The target is the sulfurtransferase TusA: MSVTPNQTLDARNMSCPMPVLKTKKAMKGMEIGHVLEIIATDPGSMKDMASFCRTTGQELISSEEKSDKTYRFLIKKNK

The starting binder is a nanobody, numbered sequentially along its chain: QVQLQESGGGLVQAGGSLRLSCAASGNIDAIFFGGWYRQAPGKERELVAGINIDGSLRYADSVKGRFTISRDNAKNTVYLQMNSLKPEDTAVYYCAVLVVNYRSRDPLQFYWGQGTQVTVSS

All structures and binding outcomes here are computational estimates, and none has been measured.

The first step was R58K in the binder's CDR2, where Arg58 lay against the target's Cys16 and formed a salt bridge with its Asp42. The calculation showed no clear preference, so the starting design remained the baseline. Lys58 rested against the target's Ser15 instead, and the framework residues Tyr37 and Trp112 lost contacts. That particular salt bridge appeared dispensable, at least while the positive charge was kept.

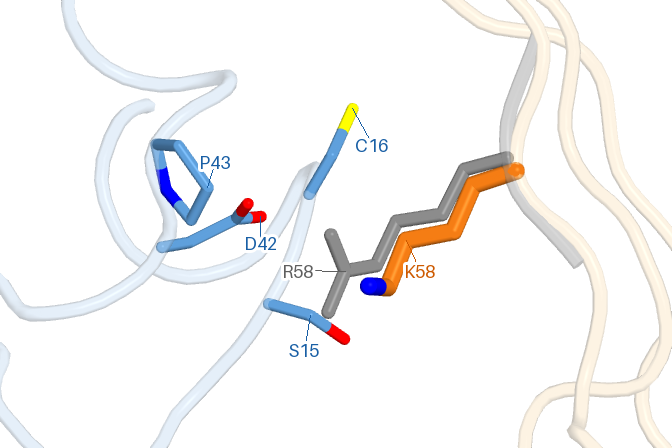
R58K near the target's Ser15, Cys16, Asp42 and Pro43, with the old side chain in gray, the new one in orange and target residues in blue. Dashes in these pictures mark polar contacts in a single prediction; the text goes by what most predictions agree on, which may be fewer bonds.

Next came D106K in CDR3, replacing an aspartate that formed a salt bridge with the target's Lys24. The swap was strongly disfavored by the calculation and was dropped. The binder could no longer be placed reliably on the target. A likely cause was repulsion, since the swap brought a positive charge to the target's Lys24 and nearby Lys28.

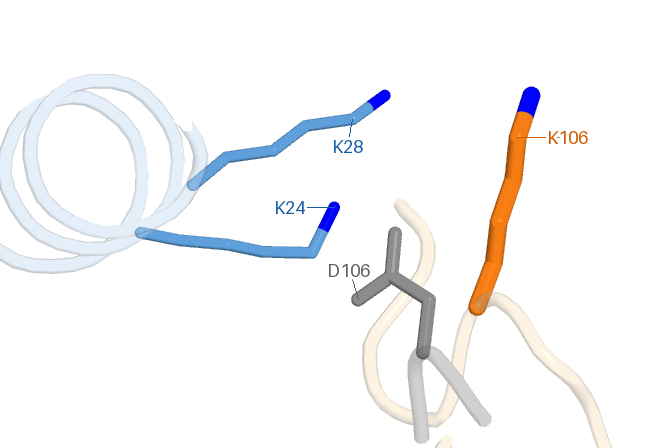
D106K with the target's Lys24 and Lys28.

The third step combined N52F/L108H. Asn52 in CDR2 had hydrogen-bonded to the target's Asp48, while Leu108 in CDR3 contacted the target's Lys24, Phe52, Thr55 and Thr56 and made a backbone hydrogen bond to Lys24. This design was expected to be a weaker binder, and the baseline stood. The pose shifted, with the new phenylalanine against the target's Cys16, Pro17 and Asp48, and His108 against Leu21 and Lys24. The binder's Phe32 lost hold of the target's Ser51 and Phe52, which may have outweighed new hydrogen bonds elsewhere in CDR2. Neither swap could be blamed individually.

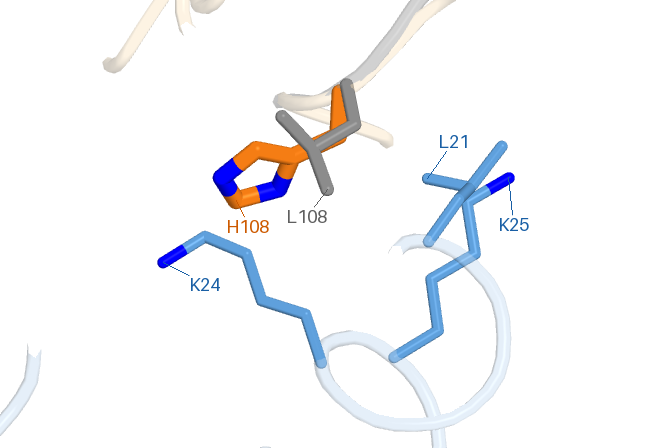
L108H with the target's Leu21, Lys24 and Lys25, the old binder laid onto the new pose.

P107L/F110L altered CDR3, where Pro107 grazed the target's Thr55 and Thr56, and Phe110 sat against its Pro17 and Leu21. Predicted binding was essentially unchanged, and the pair was not adopted. Leu107 settled against Thr56, while Leu110 kept only Leu21. The binder's Asp54 gained a hydrogen bond to the target's Ser51, but Asp106 lost its salt bridge and Leu98 and Leu108 each lost some packing. Gains and losses may have cancelled.

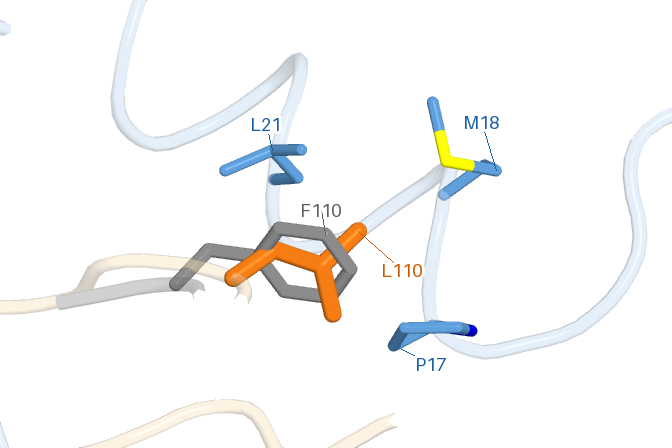
F110L with the target's Pro17, Met18 and Leu21.

In the fifth step, L98I/D106S replaced a CDR3 leucine touching the target's Leu21 and the aspartate paired with its Lys24. The modelled interface deteriorated, so both swaps were discarded. Ile98 reached Pro17 as well as Leu21, but Ser106 only brushed Lys24, and the binder's Trp112 left the target's Met18. Removing the negative charge was a plausible cause, although the branched isoleucine could also have contributed.

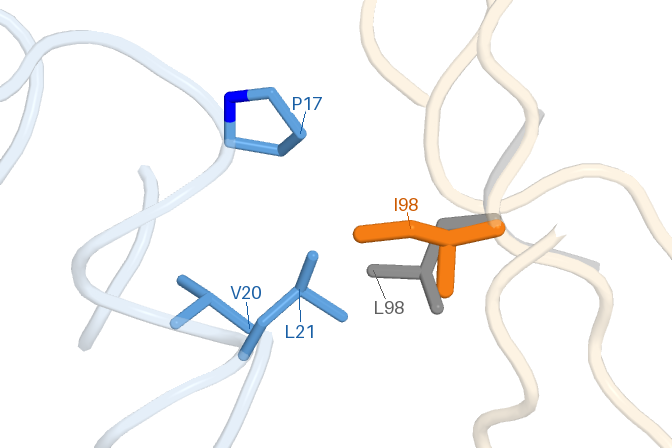
L98I with the target's Pro17, Val20 and Leu21.

S56D changed a CDR2 serine that had no consistent contact with the target. It was predicted to boost binding and became part of the baseline. Asp56 lay against the target's Lys47 and formed a salt bridge with it. Nearby, the binder's Asp54 gained a hydrogen bond to the target's Ser51 and a salt bridge to its Arg54, though CDR3 gave up a little packing. Placing an acid opposite a lysine probably helped anchor CDR2 along this helix.

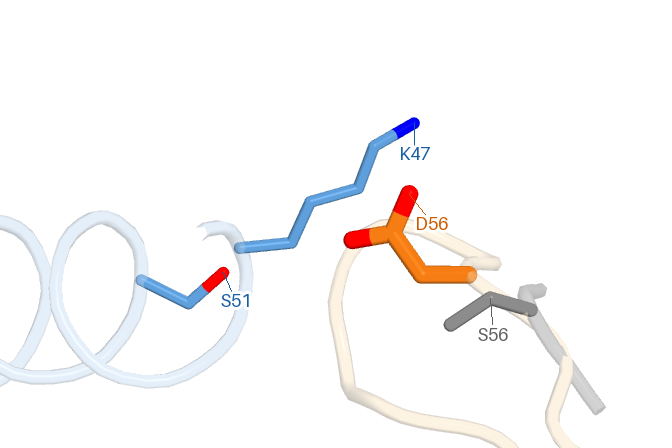
S56D with the target's Lys47 and Ser51.

The seventh step, F32L, moved to CDR1, where Phe32 nestled among the target's Val20, Ser51, Phe52 and Thr55. The result was expected to be a much weaker binder and was set aside. Of those partners, Leu32 retained only Ser51. Leucine is hydrophobic too, but it apparently lacked the reach and broad face needed to span the two helices that carry these residues.

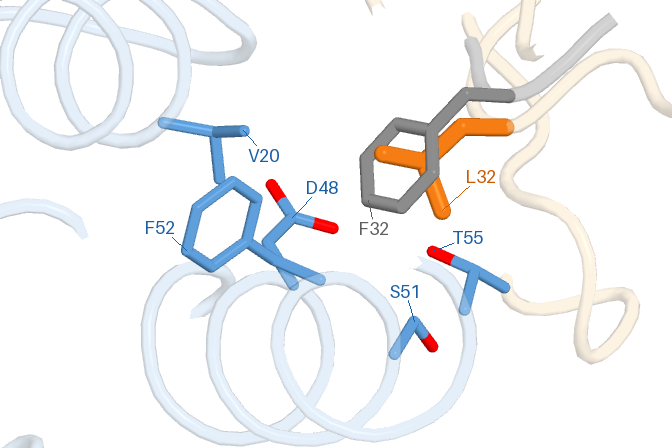
F32L with the target's Val20, Asp48, Ser51, Phe52 and Thr55.

N52H returned to the binder's asparagine that hydrogen-bonded to the target's Asp48. The modelled interface held roughly level, and Asn52 stayed. His52 preserved the hydrogen bond and also leaned against Asp48, with small contact changes elsewhere. Both side chains can donate a hydrogen bond, unlike the phenylalanine tried earlier, which may explain why histidine was tolerated.

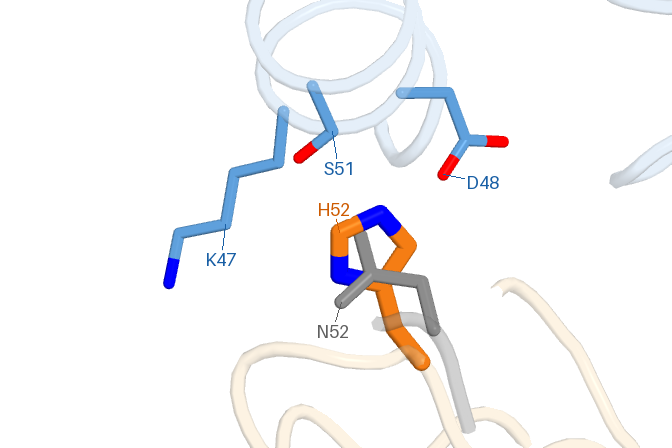
N52H with the target's Lys47, Asp48 and Ser51.

Then came L98E. In this baseline, Leu98 made only glancing contact with the target's Pro17, Val20 and Leu21. The calculation heavily disfavored the swap, and it was not kept. Glu98 did touch Leu21, and the framework gained contacts with the target's Ser15 and Cys16, but the new acid formed no salt bridge. Holding an unpaired charge against a nonpolar patch was probably costly, because a carboxylate must shed water to sit there.

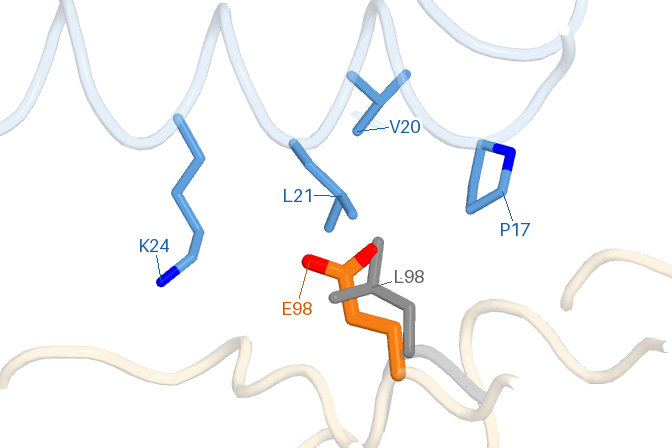
L98E with the target's Pro17, Val20, Leu21 and Lys24.

L98D put a shorter acid in place of the same lightly engaged leucine. It was predicted to diminish binding sharply, leaving the baseline as it was. No dependable binding pose emerged. Together with the glutamate result, this suggested that charge mattered more than length here, and that even a residue with little direct contact can need to be nonpolar.

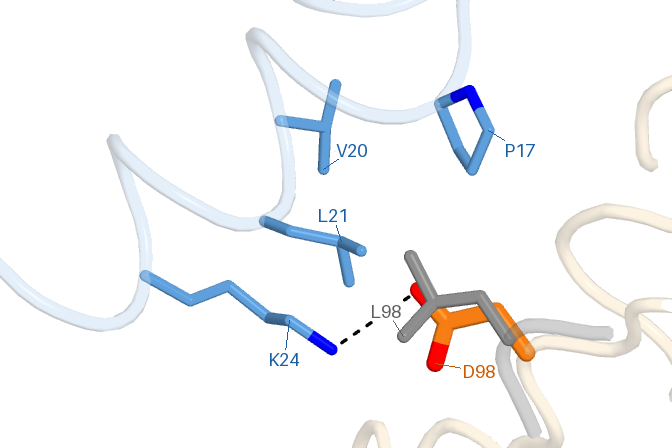
L98D with the target's Pro17, Val20, Leu21 and Lys24.

The eleventh step was F33Y/D106P. Phe33 in CDR1 covered the target's Cys16 and Pro17, and Asp106 by now formed salt bridges with both Lys24 and Lys28. The pair was disfavored by the calculation and went no further. Tyr33 kept the same partners, whereas Pro106 merely rested against Lys24. Losing the acid again seemed the likelier cause, but the effect of the tyrosine's hydroxyl could not be separated out.

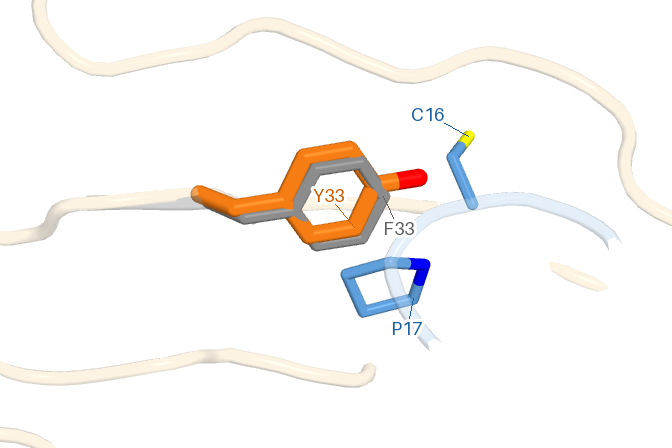
F33Y with the target's Cys16 and Pro17.

Q109E replaced a CDR3 glutamine that just skimmed the target's Lys24. It made little difference to predicted binding, so the baseline kept Gln109. Glu109 found no lasting contact with the target. An acid near a lysine seemingly offered little unless it was positioned to pair with it.

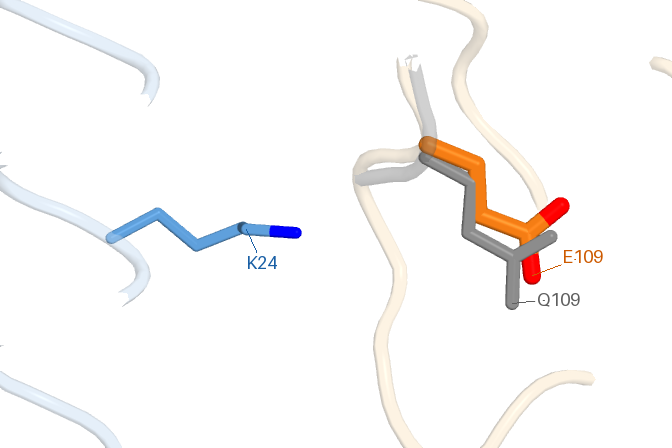
Q109E with the target's Lys24.

With F32E, an acid took the place of the ring seated among the target's Val20, Ser51, Phe52 and Thr55. The modelled interface deteriorated severely, and Phe32 was retained. Glu32 hydrogen-bonded to Ser51 but lost the ring's packing, while the binder's Asn52 and Asp54 lost their hydrogen bonds to the target's Asp48 and Ser51. As with leucine, the missing aromatic surface was the probable problem, perhaps compounded by the charge.

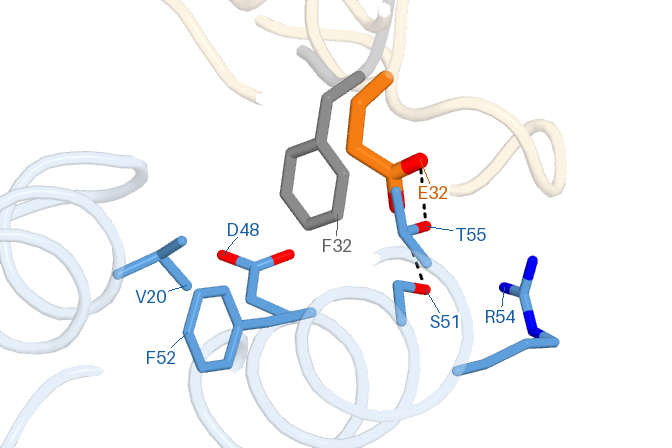
F32E with the target's Val20, Asp48, Ser51, Phe52, Arg54 and Thr55.

F33W enlarged the ring that lay over the target's Cys16 and Pro17. This design was expected to be a much stronger binder and became the baseline. Trp33 touched the same residues, the binder's Tyr37 gained a hydrogen bond to the backbone of the target's Ser15, and Arg58 lost contact with the target's Gly44. These changes alone hardly explained so large an effect. The broader indole may have covered the loop more completely, as proline rings stack well against aromatic faces.

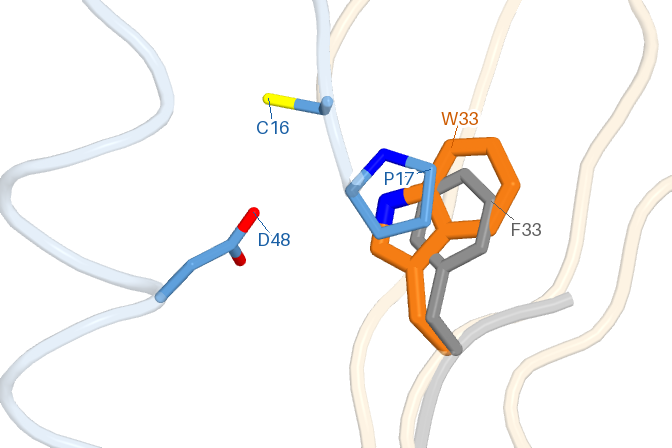
F33W with the target's Cys16, Pro17 and Asp48.

The fifteenth step repeated P107L/F110L on this baseline, where Pro107 had no regular target contact and Phe110 touched the target's Pro17, Met18 and Leu21. This time the calculation favored the pair, and both swaps were carried forward. Leu107 again met the target's Thr56, and Leu110 kept Leu21. The binder's Leu98 now engaged Pro17, Arg58 reached the target's Pro43, and the losses elsewhere seen in the earlier attempt did not recur. With Trp33 and Asp56 present, the leucines may have fitted more easily, though neither could be credited alone. A neutral result had not carried over from one background to another.

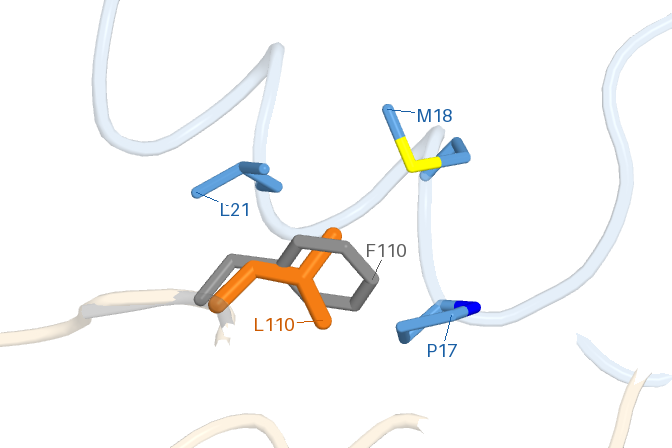
F110L with the target's Pro17, Met18 and Leu21.

Y102S/L108K followed in CDR3. Tyr102 had been in faint contact with the target's Thr55, and Leu108 lay against its Lys24 and Phe52. The design was expected to bind about as well as the baseline, which stayed in place. Ser102 made no sustained contact, and Lys108 only grazed the target's Leu21. However, Leu107 traded the target's Thr56 for its Phe52 and a backbone hydrogen bond to Lys24, and Arg105 hydrogen-bonded to the backbone of the target's Arg54. The loop seemed to compensate by rearranging, even though Asp106 lost its salt bridge to Lys28.

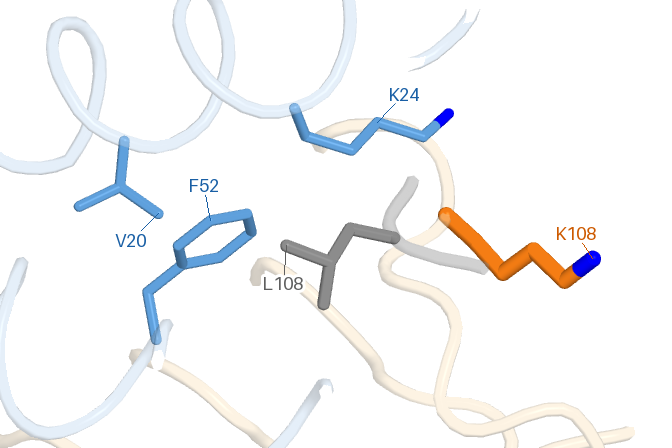
L108K with the target's Val20, Lys24 and Phe52.

R58W replaced the arginine that paired with the target's Asp42 and leaned on its Pro43. The swap was predicted to diminish binding greatly and was rejected. Trp58 made no stable contact, and the binder's Tyr37 lost both its packing and its hydrogen bond with the target's Ser15. Since lysine had been tolerated earlier without the salt bridge, this site probably suited a flexible, positively charged side chain better than a bulky neutral ring.

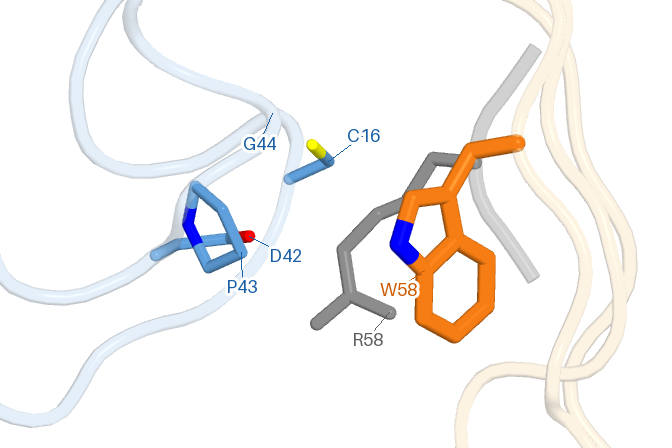
R58W with the target's Cys16, Asp42, Pro43 and Gly44.

I53N changed a CDR2 isoleucine in light contact with the target's Ser51, Arg54 and Thr55. The modelled interface deteriorated, and Ile53 remained. Asn53 hydrogen-bonded to Ser51 and Thr55, but the binder's Asn52 lost its own bond to Ser51. The new bonds may simply have replaced bonds to water or to a neighbor, while the isoleucine's nonpolar surface was given up.

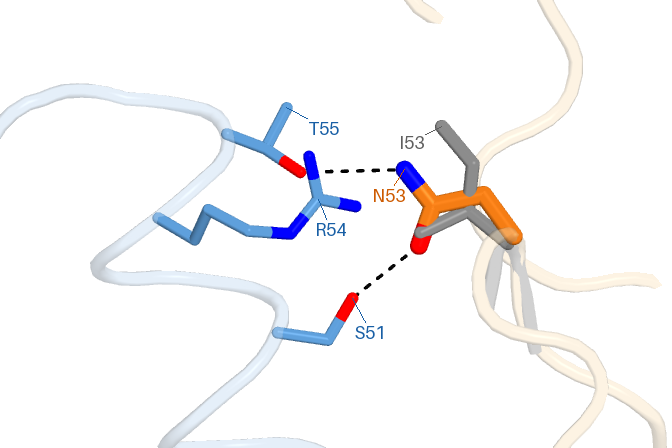
I53N with the target's Ser51, Arg54 and Thr55.

The best design overall carried F33W/S56D/P107L/F110L. It had a confidently modelled interface and was expected to be a much stronger binder than the starting nanobody.

Its sequence was: QVQLQESGGGLVQAGGSLRLSCAASGNIDAIFWGGWYRQAPGKERELVAGINIDGDLRYADSVKGRFTISRDNAKNTVYLQMNSLKPEDTAVYYCAVLVVNYRSRDLLQLYWGQGTQVTVSS

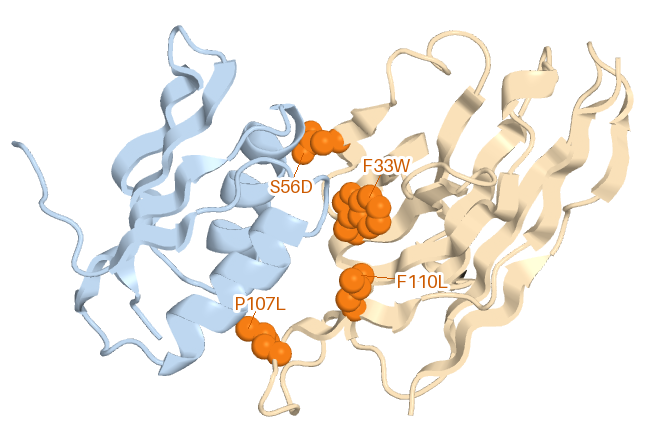
The whole final complex, with the target in pale blue, the binder in pale orange and the side chains that differ from the start as orange spheres.

For TusA, the predictions favor an interface built around two aromatic residues in CDR1: phenylalanine at binder position 32, spanning the target's Val20, Ser51, Phe52 and Thr55, and tryptophan at 33, over its Cys16 and Pro17. Beside them, the framework's Tyr37 hydrogen-bonds to the backbone of the target's Ser15 and Cys16. Nonpolar side chains are preferred at binder positions 53 and 98, and leucines at 107 and 110 are favored as a pair once Trp33 and Asp56 are present.

Around this core, the calculations favor complementary polar groups: aspartate at binder position 56 facing the target's Lys47, aspartate at 106 near its Lys24 and Lys28, a hydrogen-bond donor at 52 for its Asp48, and arginine or lysine at 58 near its Asp42. Binder positions 102, 108 and 109 appear more forgiving, though 108 was only ever changed alongside another swap. The predictions argue against removing the ring at 32, placing an acid at 98, reversing the charge at 106, putting tryptophan at 58, or making 53 polar just to add hydrogen bonds.